# Antibody Fv against a DUF5678 domain-containing protein: reading the interface one replacement at a time

Target, a bacterial DUF5678 domain-containing protein: MFLGTFAMSNQIEKIKEIKRKYEKDWLAIDNVVAVGVGRTSDGSIGLIVSVKENAGKIRKQIPSKINGIVIEVQETGEIKAL

Starting antibody Fv, heavy and light variable domains: VH: EVQLVESGGGLVQPGGSLRLSCAASGFTSSDSDFHWVRQAPGKGLEWVASIDPKDGETYYADSVKGRFTISADTSKNTAYLQMNSLRAEDTAVYYCARQADDDDDVDDNTMAYWGQGTLVTVSS VL: DIQMTQSPSSLSASVGDRVTITCRASQSIIMYLAWYQQKPGKAPKLLIYSIDYLLSGVPSRFSGSRSGTDFTLTISSLQPEDFATYYCQQLYGESYSVTFGQGTKVEIK

Backbone model:
């Protein structure tokens, strides 16, 4: 399906596929601490790549969109015990 | 109706200079990177330079560092390639390419849009 | 620097043949691989992005895959319009290095 039209289940499957393919590669980048499904800044459901620091540099290493799914790098700083 | 139009190619002597332009139209955003990719006659594609218009960062292939300068004017949605100290091996068709726009579902690290190319010939 | 070694440099094939083209990366971390088709006198055209996602309008006979640092473009049943030169391209964001493979010319047998 190449047309960019989404049903809810189609978008979820795209997110799962992208995460499965790339999560290991992204976690190998220094300062990347997590990859998860979440709501991005534009309100869509996508992938959040959580980083300790250097988010600007890491954003250049990770595409901002794959197959219509937004990938957003977010700087979390030091994660406190919750 | 996304369009990239290169201009400024021509015949120049070794040691000379040329300035190429790439005018972009039909894009919904001025944020997409511009790329210059060249192809010598009968040869493959060679990346030359890129600019990120968001922060002005520029990147160059080793073969052109110090001789070529890429720049962008975001108000005109146009990129430029200033080529100095030209050599015979710089002879090529120079393509402007641009990554996907915000509305596209294509990976924004790919060269989704290409111009027609402009020929640069460096010959004595 | 990441080098992309593309093979073969050319191949001859008949309509209906299965064609495979390989790009090998010099390092084990290549995340952003694309495939382009170029016909004589034309600009390159994006076919596949992010290893195996087909651009809208690209026929389903085209596919991409990865095994370690080897990336493959496959045309399952070659058609007359597929005779062209194919390039892989990677962008490695840490050093911002853009590299094309040397190209594979697919010719009529």
């Amino acid at each position: 399906m190449f047309l960019g039209t989404f049903a809810m289940s189609n978008q979820i499957e795209k997110i799962k596929e992208i995460k499965r393919k790339y999560e290991k590669d992204w976690l190998a980048i220094d300062n990347v601490v997590a990859v998860g499904v979440g709501r991005t800044s534009d309100g869509s459901i996508g992938l959040i790549v959580s980083v300790k620091e250097n988010a600007g540099k890491i954003r250049k290493q990770i595409p901002s969109k794959i197959n219509g799914i937004v990938i957003e790098v977010q700087e979390t700083g030091e994660i406190k015990a919750l | 109706e996304v369009q990239l139009v290169e201009s400024g190619g021509g015949l120049v002597q070794p040691g000379g200079s040329l300035r190429l332009s790439c005018a972009a139209s039909g894009f919904t955003s001025s944020d997409s990177d511009f790329h210059w990719v060249r192809q010598a006659p009968g040869k493959g594609l060679e990346w030359v330079a890129s600019i990120d218009p968001k922060d002005g960062e520029t990147y160059y292939a080793d073969s052109v560092k110090g001789r070529f300068t890429i720049s962008a004017d975001t108000s005109k949605n146009t990129a430029y390639l200033q080529m100095n100290s030209l050599r015979a091996e710089d002879t090529a068709v120079y393509y402007c390419a641009r990554q996907a726009d915000d509305d596209d579902d294509v990976d924004d690290n790919t060269m989704a849009y290409w111009g027609q190319g402009t020929l640069v010939t460096v010959s004595s | 620097d990441i080098q992309m070694t593309q093979s073969p440099s050319s191949l001859s094939a008949s309509v209906g043949d299965r064609v495979t083209i390989t790009c090998r990366a010099s390092q084990s971390i290549i995340m952003y691989l694309a495939w382009y088709q170029q016909k004589p006198g034309k600009a390159p055209k994006l076919l596949i992005y992010s290893i195996d996602y087909l651009l809208s309008g690209v026929p389903s006979r085209f596919s991409g895959s990865r095994s370690g640092t080897d990336f493959t473009l496959t045309i399952s049943s070659l058609q007359p319009e597929d005779f062209a030169t194919y390039y892989c391209q990677q962008l490695y964001g840490e050093s911002y290095s853009v590299t094309f493979g040397q190209g594979t010319k697919v010719e009529i047998k």

Nothing here has been measured at the bench: the structures and the binding outcomes are all computed. Residues are numbered sequentially along each chain, so these are not Kabat or IMGT numbers.

## The site on the target

The antibody sits over two patches of the target. One is helical, with E17, I18, K21, Y22, D25 and W26. The other runs from K60 and Q61 through the loop I62, P63, S64, K65, I66, N67 and G68. The site therefore mixes lysines, acids, aromatics and a proline-containing loop.

In the starting model, heavy-chain D52, D55 and E57 (CDR-H2) form salt bridges with target K60. CDR-H3 lies along the 63–67 loop, where heavy-chain D108 hydrogen-bonds to S64. On the light chain, Y32 (CDR-L1) reaches Q61, I62 and P63, Y53 (CDR-L2) covers I66 and N67, D52 pairs with K21, and framework R66 pairs with D25.

Each mutant below is compared with the working design, meaning the best one so far.

## CDR-L2 and the middle of CDR-H3

The first mutant carries three light-chain CDR-L2 replacements: I to V at position 51, Y to R at position 53 and L to V at position 54. The old Y53 lies against target I66 and N67, I51 only grazes Y22, and L54 has no lasting contact. The mutant underperforms in silico, and the working design is kept. The model cannot place the new side chains reliably. Losing the aromatic ring at 53 may matter, but three replacements came together and none can be blamed alone.

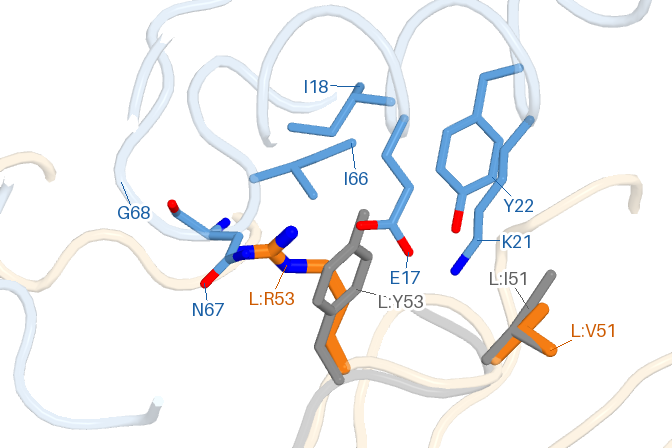
Light-chain Y53R and I51V laid onto the earlier design's pose, near target E17, I18, K21, Y22, I66, N67 and G68, with the old side chains gray, the new ones orange and the target blue. Dashes in these pictures mark polar contacts in a single prediction; the text goes by what most predictions agree on, which may be fewer bonds.

Next is S to I at light-chain position 50, where the serine's backbone hydrogen-bonds to target Y22. Predicted binding is unchanged, so serine stays. Isoleucine keeps that backbone bond and also rests against Y22, P63 and I66. The added greasy contact apparently brings no net gain.

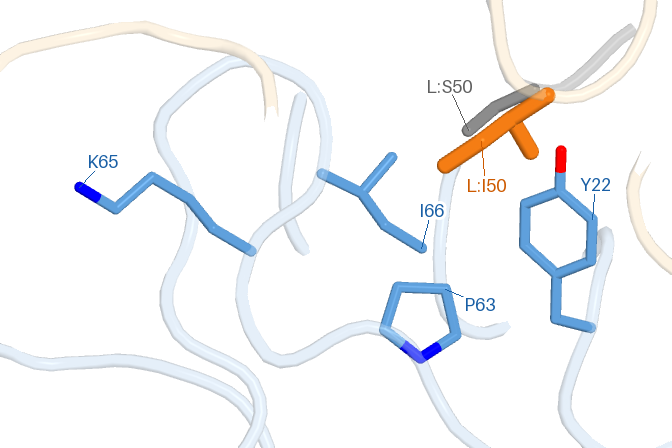
Light-chain S50I beside target Y22, P63, K65 and I66.

On the heavy chain, D to I at position 104 swaps an acid for a greasy side chain in CDR-H3. The aspartate's only listed contact is a hydrogen bond from its backbone to target K65. The replacement is predicted to be harmless, though not an improvement, and it is not carried forward. Isoleucine has no lasting contact with the target. As the aspartate's side chain was making none either, a small effect is plausible.

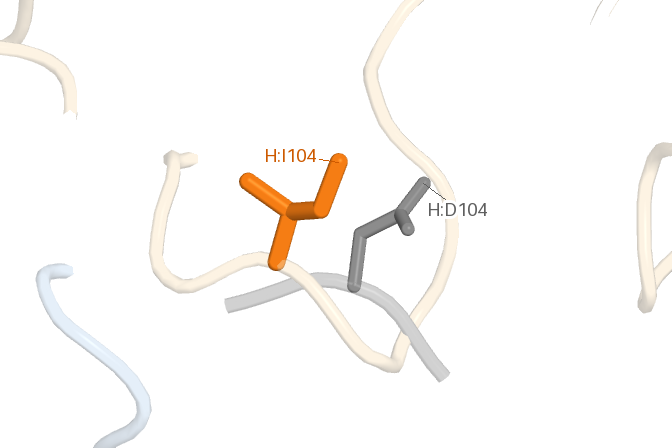
Heavy-chain D104I, with no target residue close enough to be drawn.

Light-chain position 53 comes up again, this time alone: Y to H, at the tyrosine that covers I66 and N67. Predicted binding is reduced, and the tyrosine is retained. The histidine has no reliable placement in the model. It is also aromatic, but smaller and more polar, which probably suits contact with I66 less well.

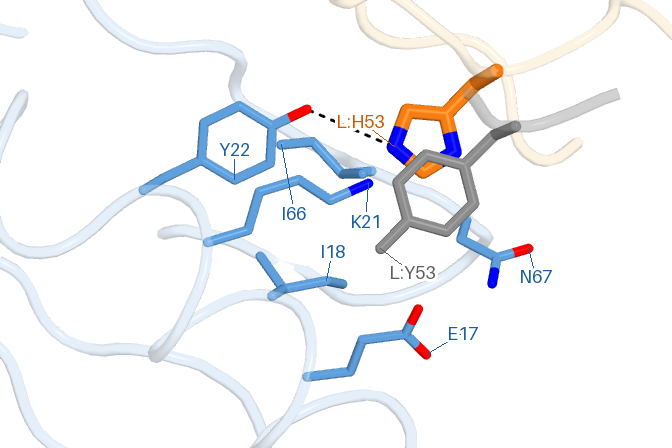
Light-chain Y53H near target E17, I18, K21, Y22, I66 and N67.

## CDR-L1 and the CDR-H3 residue facing P63

M to S at light-chain position 31 removes a long, greasy side chain that lies against target D25 and W26. The mutant outperforms the working design in silico and replaces it. S31 now makes a backbone hydrogen bond to Y22, while neighboring I30 moves against D25 and Y32 against Y22. Y32 gives up its contacts with I62, and the backbone bond of S50 shifts from Y22 to K21. A likely reason is that a smaller residue lets the loop settle closer to the helix.

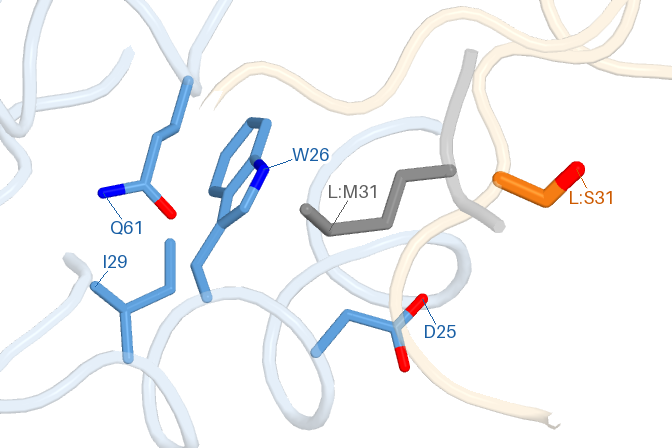
Light-chain M31S near target D25, W26, I29 and Q61.

The next replacement is N to I at heavy-chain position 109, where the asparagine sits against target P63. Predicted binding is improved, and I109 joins the working design. The isoleucine touches the same proline, and a greasy side chain is probably the better match for it. The rest of the interface shifts too: the side chain of light-chain S50 now hydrogen-bonds to K21 and Y22, while the backbone bonds from heavy-chain D102 to K65 and D105 to N67 disappear.

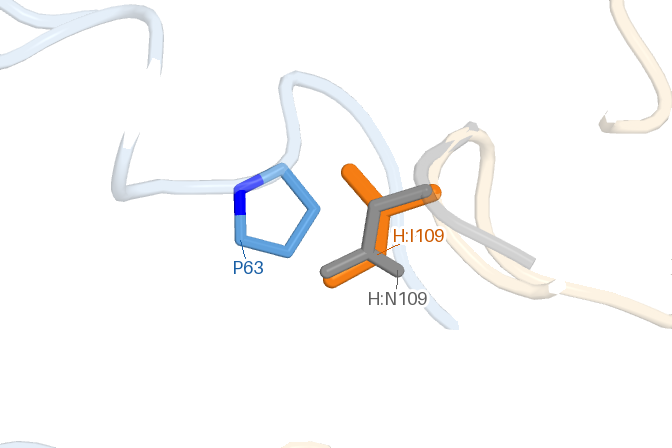
Heavy-chain N109I facing target P63.

## CDR-L2, the CDR-H3 tip and framework Y49

S to N at light-chain position 50 keeps a polar side chain but makes it larger. The serine now bonds to K21 through its backbone, and to K21 and Y22 through its side chain. The asparagine is predicted to be strongly harmful and is dropped. It keeps the backbone bond to K21 and a side-chain bond to Y22, but loses the side-chain bond to K21. The backbone bond from S31 to Y22 goes as well. Size alone is a poor explanation, because the bulkier isoleucine was harmless here, albeit in an earlier design. The contacts don't fully explain the drop.

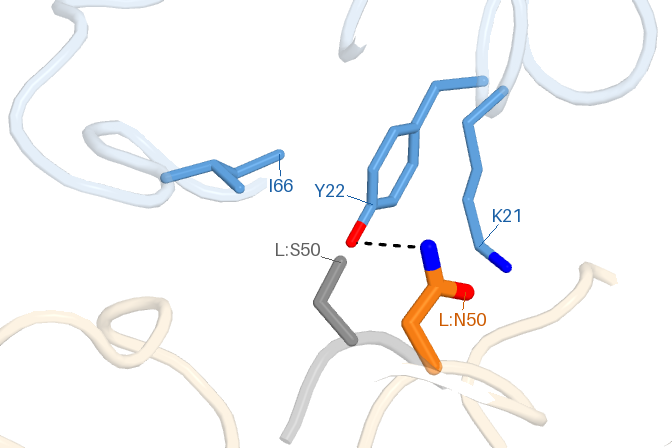
Light-chain S50N near target K21, Y22 and I66.

Another triple mutant combines D to L at heavy-chain position 108 with Y to N at light-chain position 49 and D to I at light-chain position 52. Heavy-chain D108 hydrogen-bonds to the side chain and backbone of S64. Light-chain Y49 only brushes I66 and N67, and light-chain D52 pairs with K21 while sitting near the like-charged E17. The mutant falls far behind the working design in silico, which stands. None of the new side chains is placed with confidence. Two acids with polar partners were lost at once, a plausible cause, but the shares cannot be separated.

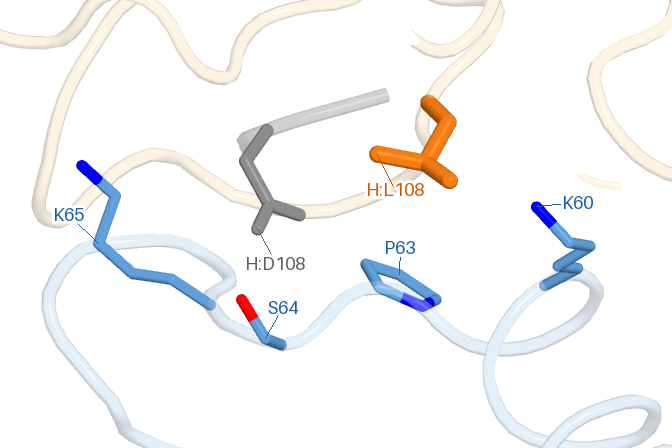
Heavy-chain D108L laid onto the earlier design's pose, near target K60, P63, S64 and K65.

V to I at heavy-chain position 106 is a conservative change at a residue that only skims K65. Predicted binding is unchanged, so the valine remains. The model does show new backbone hydrogen bonds, from I106 to N67 and from D102 to K65. Evidently, extra bonds in a model need not mean a better prediction.

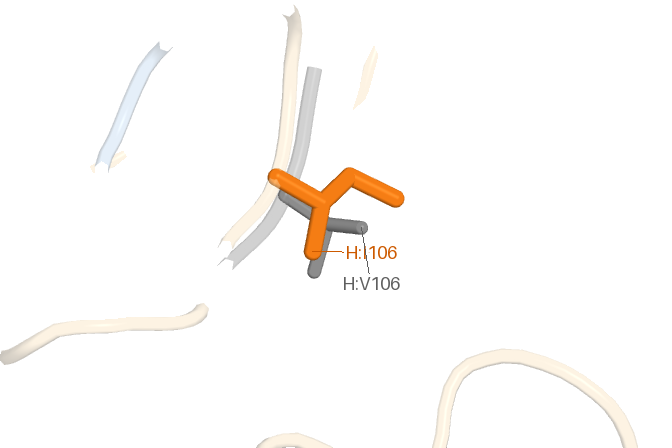
Heavy-chain V106I, with no target residue close enough to be drawn.

Framework position 49 of the light chain is now changed alone, Y to I. The tyrosine has only marginal contact with I66 and N67. Even so, the mutant underperforms in silico by a wide margin, and Y49 stays. The isoleucine has no reliable placement, and such slight contacts do not explain so large a drop.

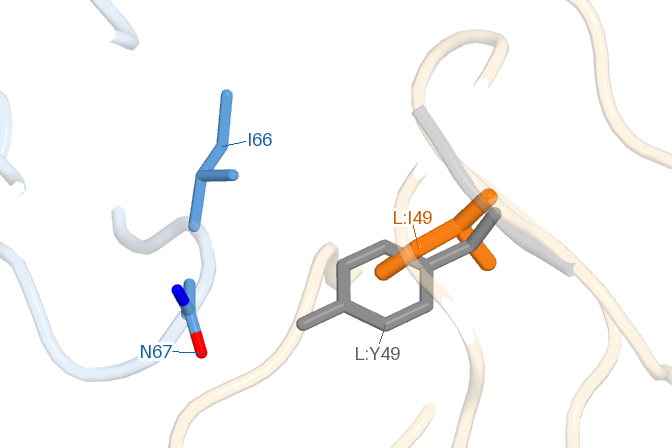
Light-chain Y49I laid onto the earlier design's pose, near target I66 and N67.

The following mutant pairs D to R at heavy-chain position 102 with two light-chain replacements, Y to R at position 49 and I to L at position 51. D102 is at the fringe of K65, Y49 at the fringe of I66 and N67, and I51 rests against K21. Predicted binding is greatly reduced, and all three are discarded. No new side chain is confidently placed. Arginine at 102 would put positive charge near K65, a likely handicap, but its effect is not isolated.

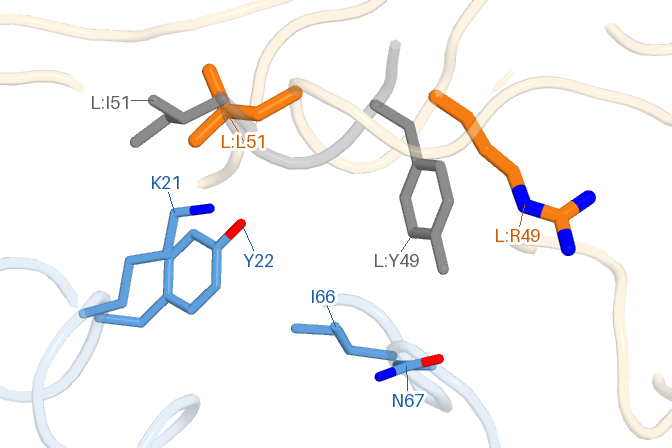
Light-chain I51L and Y49R near target K21, Y22, I66 and N67.

## CDR-L1, D108 and Y49

Y to V at light-chain position 32 tests a busy residue. The tyrosine lies against Y22, Q61 and P63, and its side chain hydrogen-bonds to W26 and to the backbone of Q61. Without it, the mutant underperforms in silico, and Y32 is kept. Valine touches only P63. It has neither an aromatic ring nor a hydroxyl, so it cannot replace those hydrogen bonds, which probably accounts for the loss. The salt bridge between heavy-chain E57 and K60 also vanishes from the model.

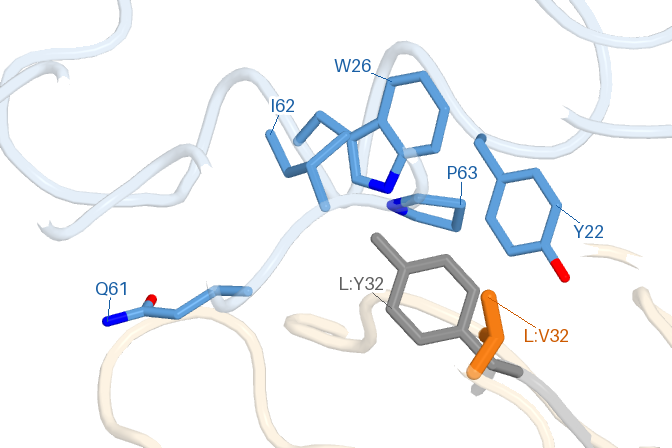
Light-chain Y32V near target Y22, W26, Q61, I62 and P63.

D to P at heavy-chain position 108 isolates the aspartate that bonds to the side chain and backbone of S64. The replacement is predicted to be very harmful and goes no further. Proline merely skirts S64 and K65, and its side chain cannot form hydrogen bonds, the likeliest reason for the result.

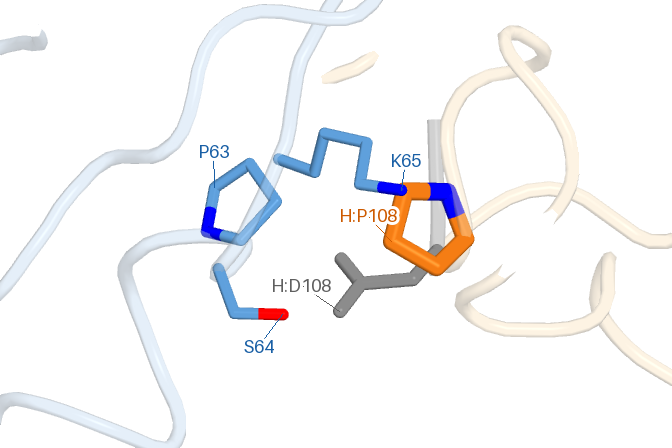
Heavy-chain D108P near target P63, S64 and K65.

Light-chain Y49, still only grazing I66 and N67, is next replaced by an acid, Y to D. Predicted binding again drops sharply, and the tyrosine remains. The aspartate makes no lasting contact. Elsewhere, the E57 salt bridge to K60 and the backbone bond from S31 to Y22 are lost. Greasy isoleucine failed here too, so polarity alone is not the answer, and the local contacts leave the size of the effect unexplained.

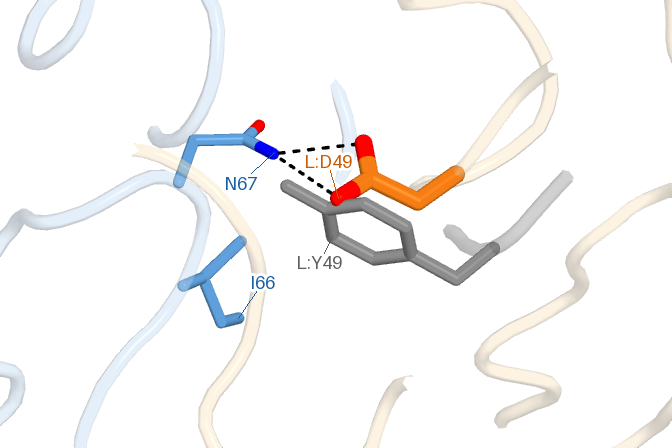
Light-chain Y49D near target I66 and N67.

One mutant joins A to G at heavy-chain position 100 with S to P at light-chain position 31 and E to G at light-chain position 94. A100 has no lasting target contact, S31 offers its backbone bond to Y22, and E94 just reaches Q61. Together they outperform the working design in silico, and all three are carried forward. P31 keeps the backbone bond and adds contact with the ring of Y22, while G100 and G94 touch no more than their predecessors did. The proline contact may help, but the gain belongs to the set.

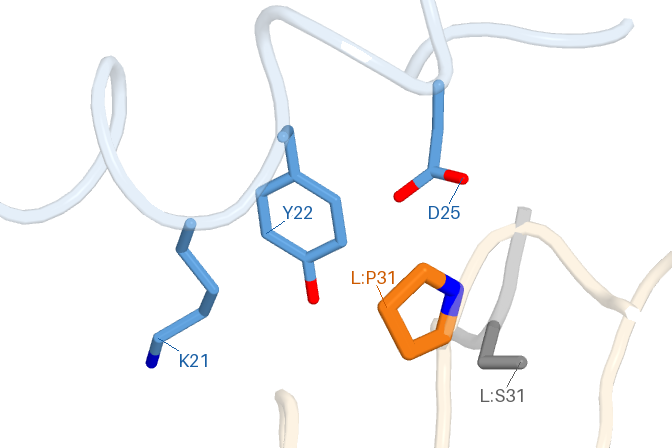
Light-chain S31P near target K21, Y22 and D25.

P to G at light-chain position 31 then removes the proline side chain that rests against Y22. Predicted binding is unchanged, and proline is retained. Glycine keeps the backbone bond to Y22, so that bond, or simply a small residue, may matter more here than the proline ring.

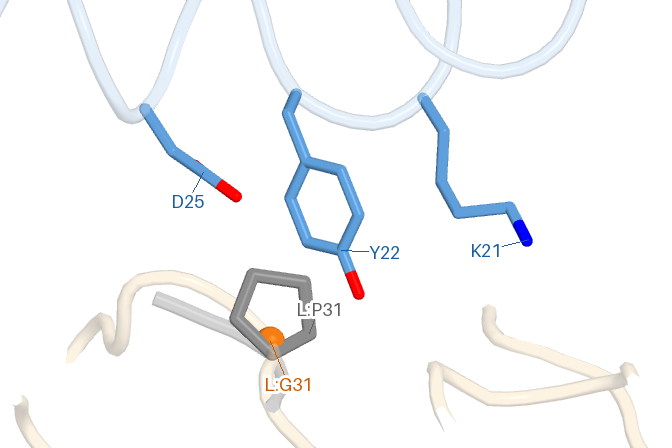
Light-chain P31G near target K21, Y22 and D25.

D to E at heavy-chain position 108 preserves the charge and adds length. The aspartate touches P63 and S64, and bonds to the side chain and backbone of S64. The mutant underperforms in silico, so aspartate stays. Glutamate still bonds to the S64 side chain but loses the bond to its backbone and the contact with P63. The extra length is the likely problem.

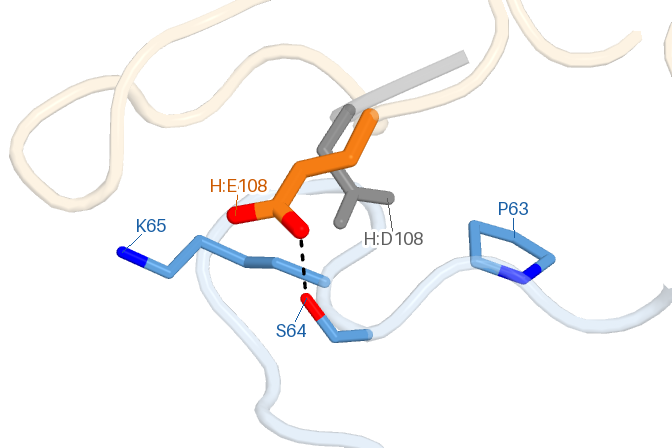
Heavy-chain D108E near target P63, S64 and K65.

## The final design

The best design carries heavy-chain A100G and N109I with light-chain M31P and E94G. It is predicted to bind far better than the starting antibody, and its interface is modelled with confidence.

Final antibody Fv, heavy and light variable domains: VH: EVQLVESGGGLVQPGGSLRLSCAASGFTSSDSDFHWVRQAPGKGLEWVASIDPKDGETYYADSVKGRFTISADTSKNTAYLQMNSLRAEDTAVYYCARQGDDDDDVDDITMAYWGQGTLVTVSS VL: DIQMTQSPSSLSASVGDRVTITCRASQSIIPYLAWYQQKPGKAPKLLIYSIDYLLSGVPSRFSGSRSGTDFTLTISSLQPEDFATYYCQQLYGGSYSVTFGQGTKVEIK

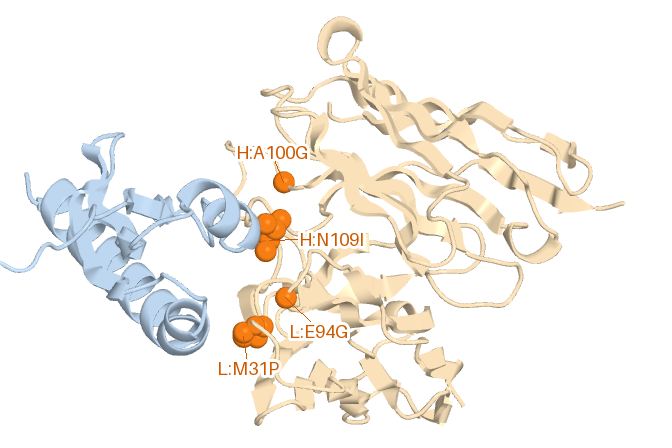
The whole final complex, with the target pale blue, the binder pale orange and the side chains that differ from the start shown as orange spheres.

## What this target wants from a binder

The predictions favor an acid of exactly the right length opposite S64. At heavy-chain 108, aspartate beats both glutamate and proline. Next to it, the greasy isoleucine at 109 suits P63 better than asparagine does. Positions 104 and 106 are more forgiving, as isoleucine is harmless at either.

On the light chain, the predictions favor tyrosine at 32, 49 and 53. At 32 its ring and hydrogen bonds serve Y22, W26, Q61 and P63, and at 53 it covers I66 and N67. At 49 every replacement tried is harmful, two of them tested alone, though the contacts don't say why. Position 31 favors a small residue over methionine: serine improves the prediction, and proline and glycine then score alike. Serine is the safe choice at 50, where asparagine is harmful and isoleucine merely neutral.

Charge should complement the target. Heavy-chain D52, D55 and E57 face K60, light-chain D52 faces K21, and light-chain R66 faces D25. These pairings look sensible, but none was tested alone. The same caution covers light-chain 51 and heavy-chain 102, changed only in harmful combinations, and the two glycines, which arrived together with P31.

What to avoid, then, is losing the acid at heavy-chain 108, trading away the light-chain tyrosines, or judging a residue only by how much it touches: Y49 has little contact, yet the predictions depend on it heavily.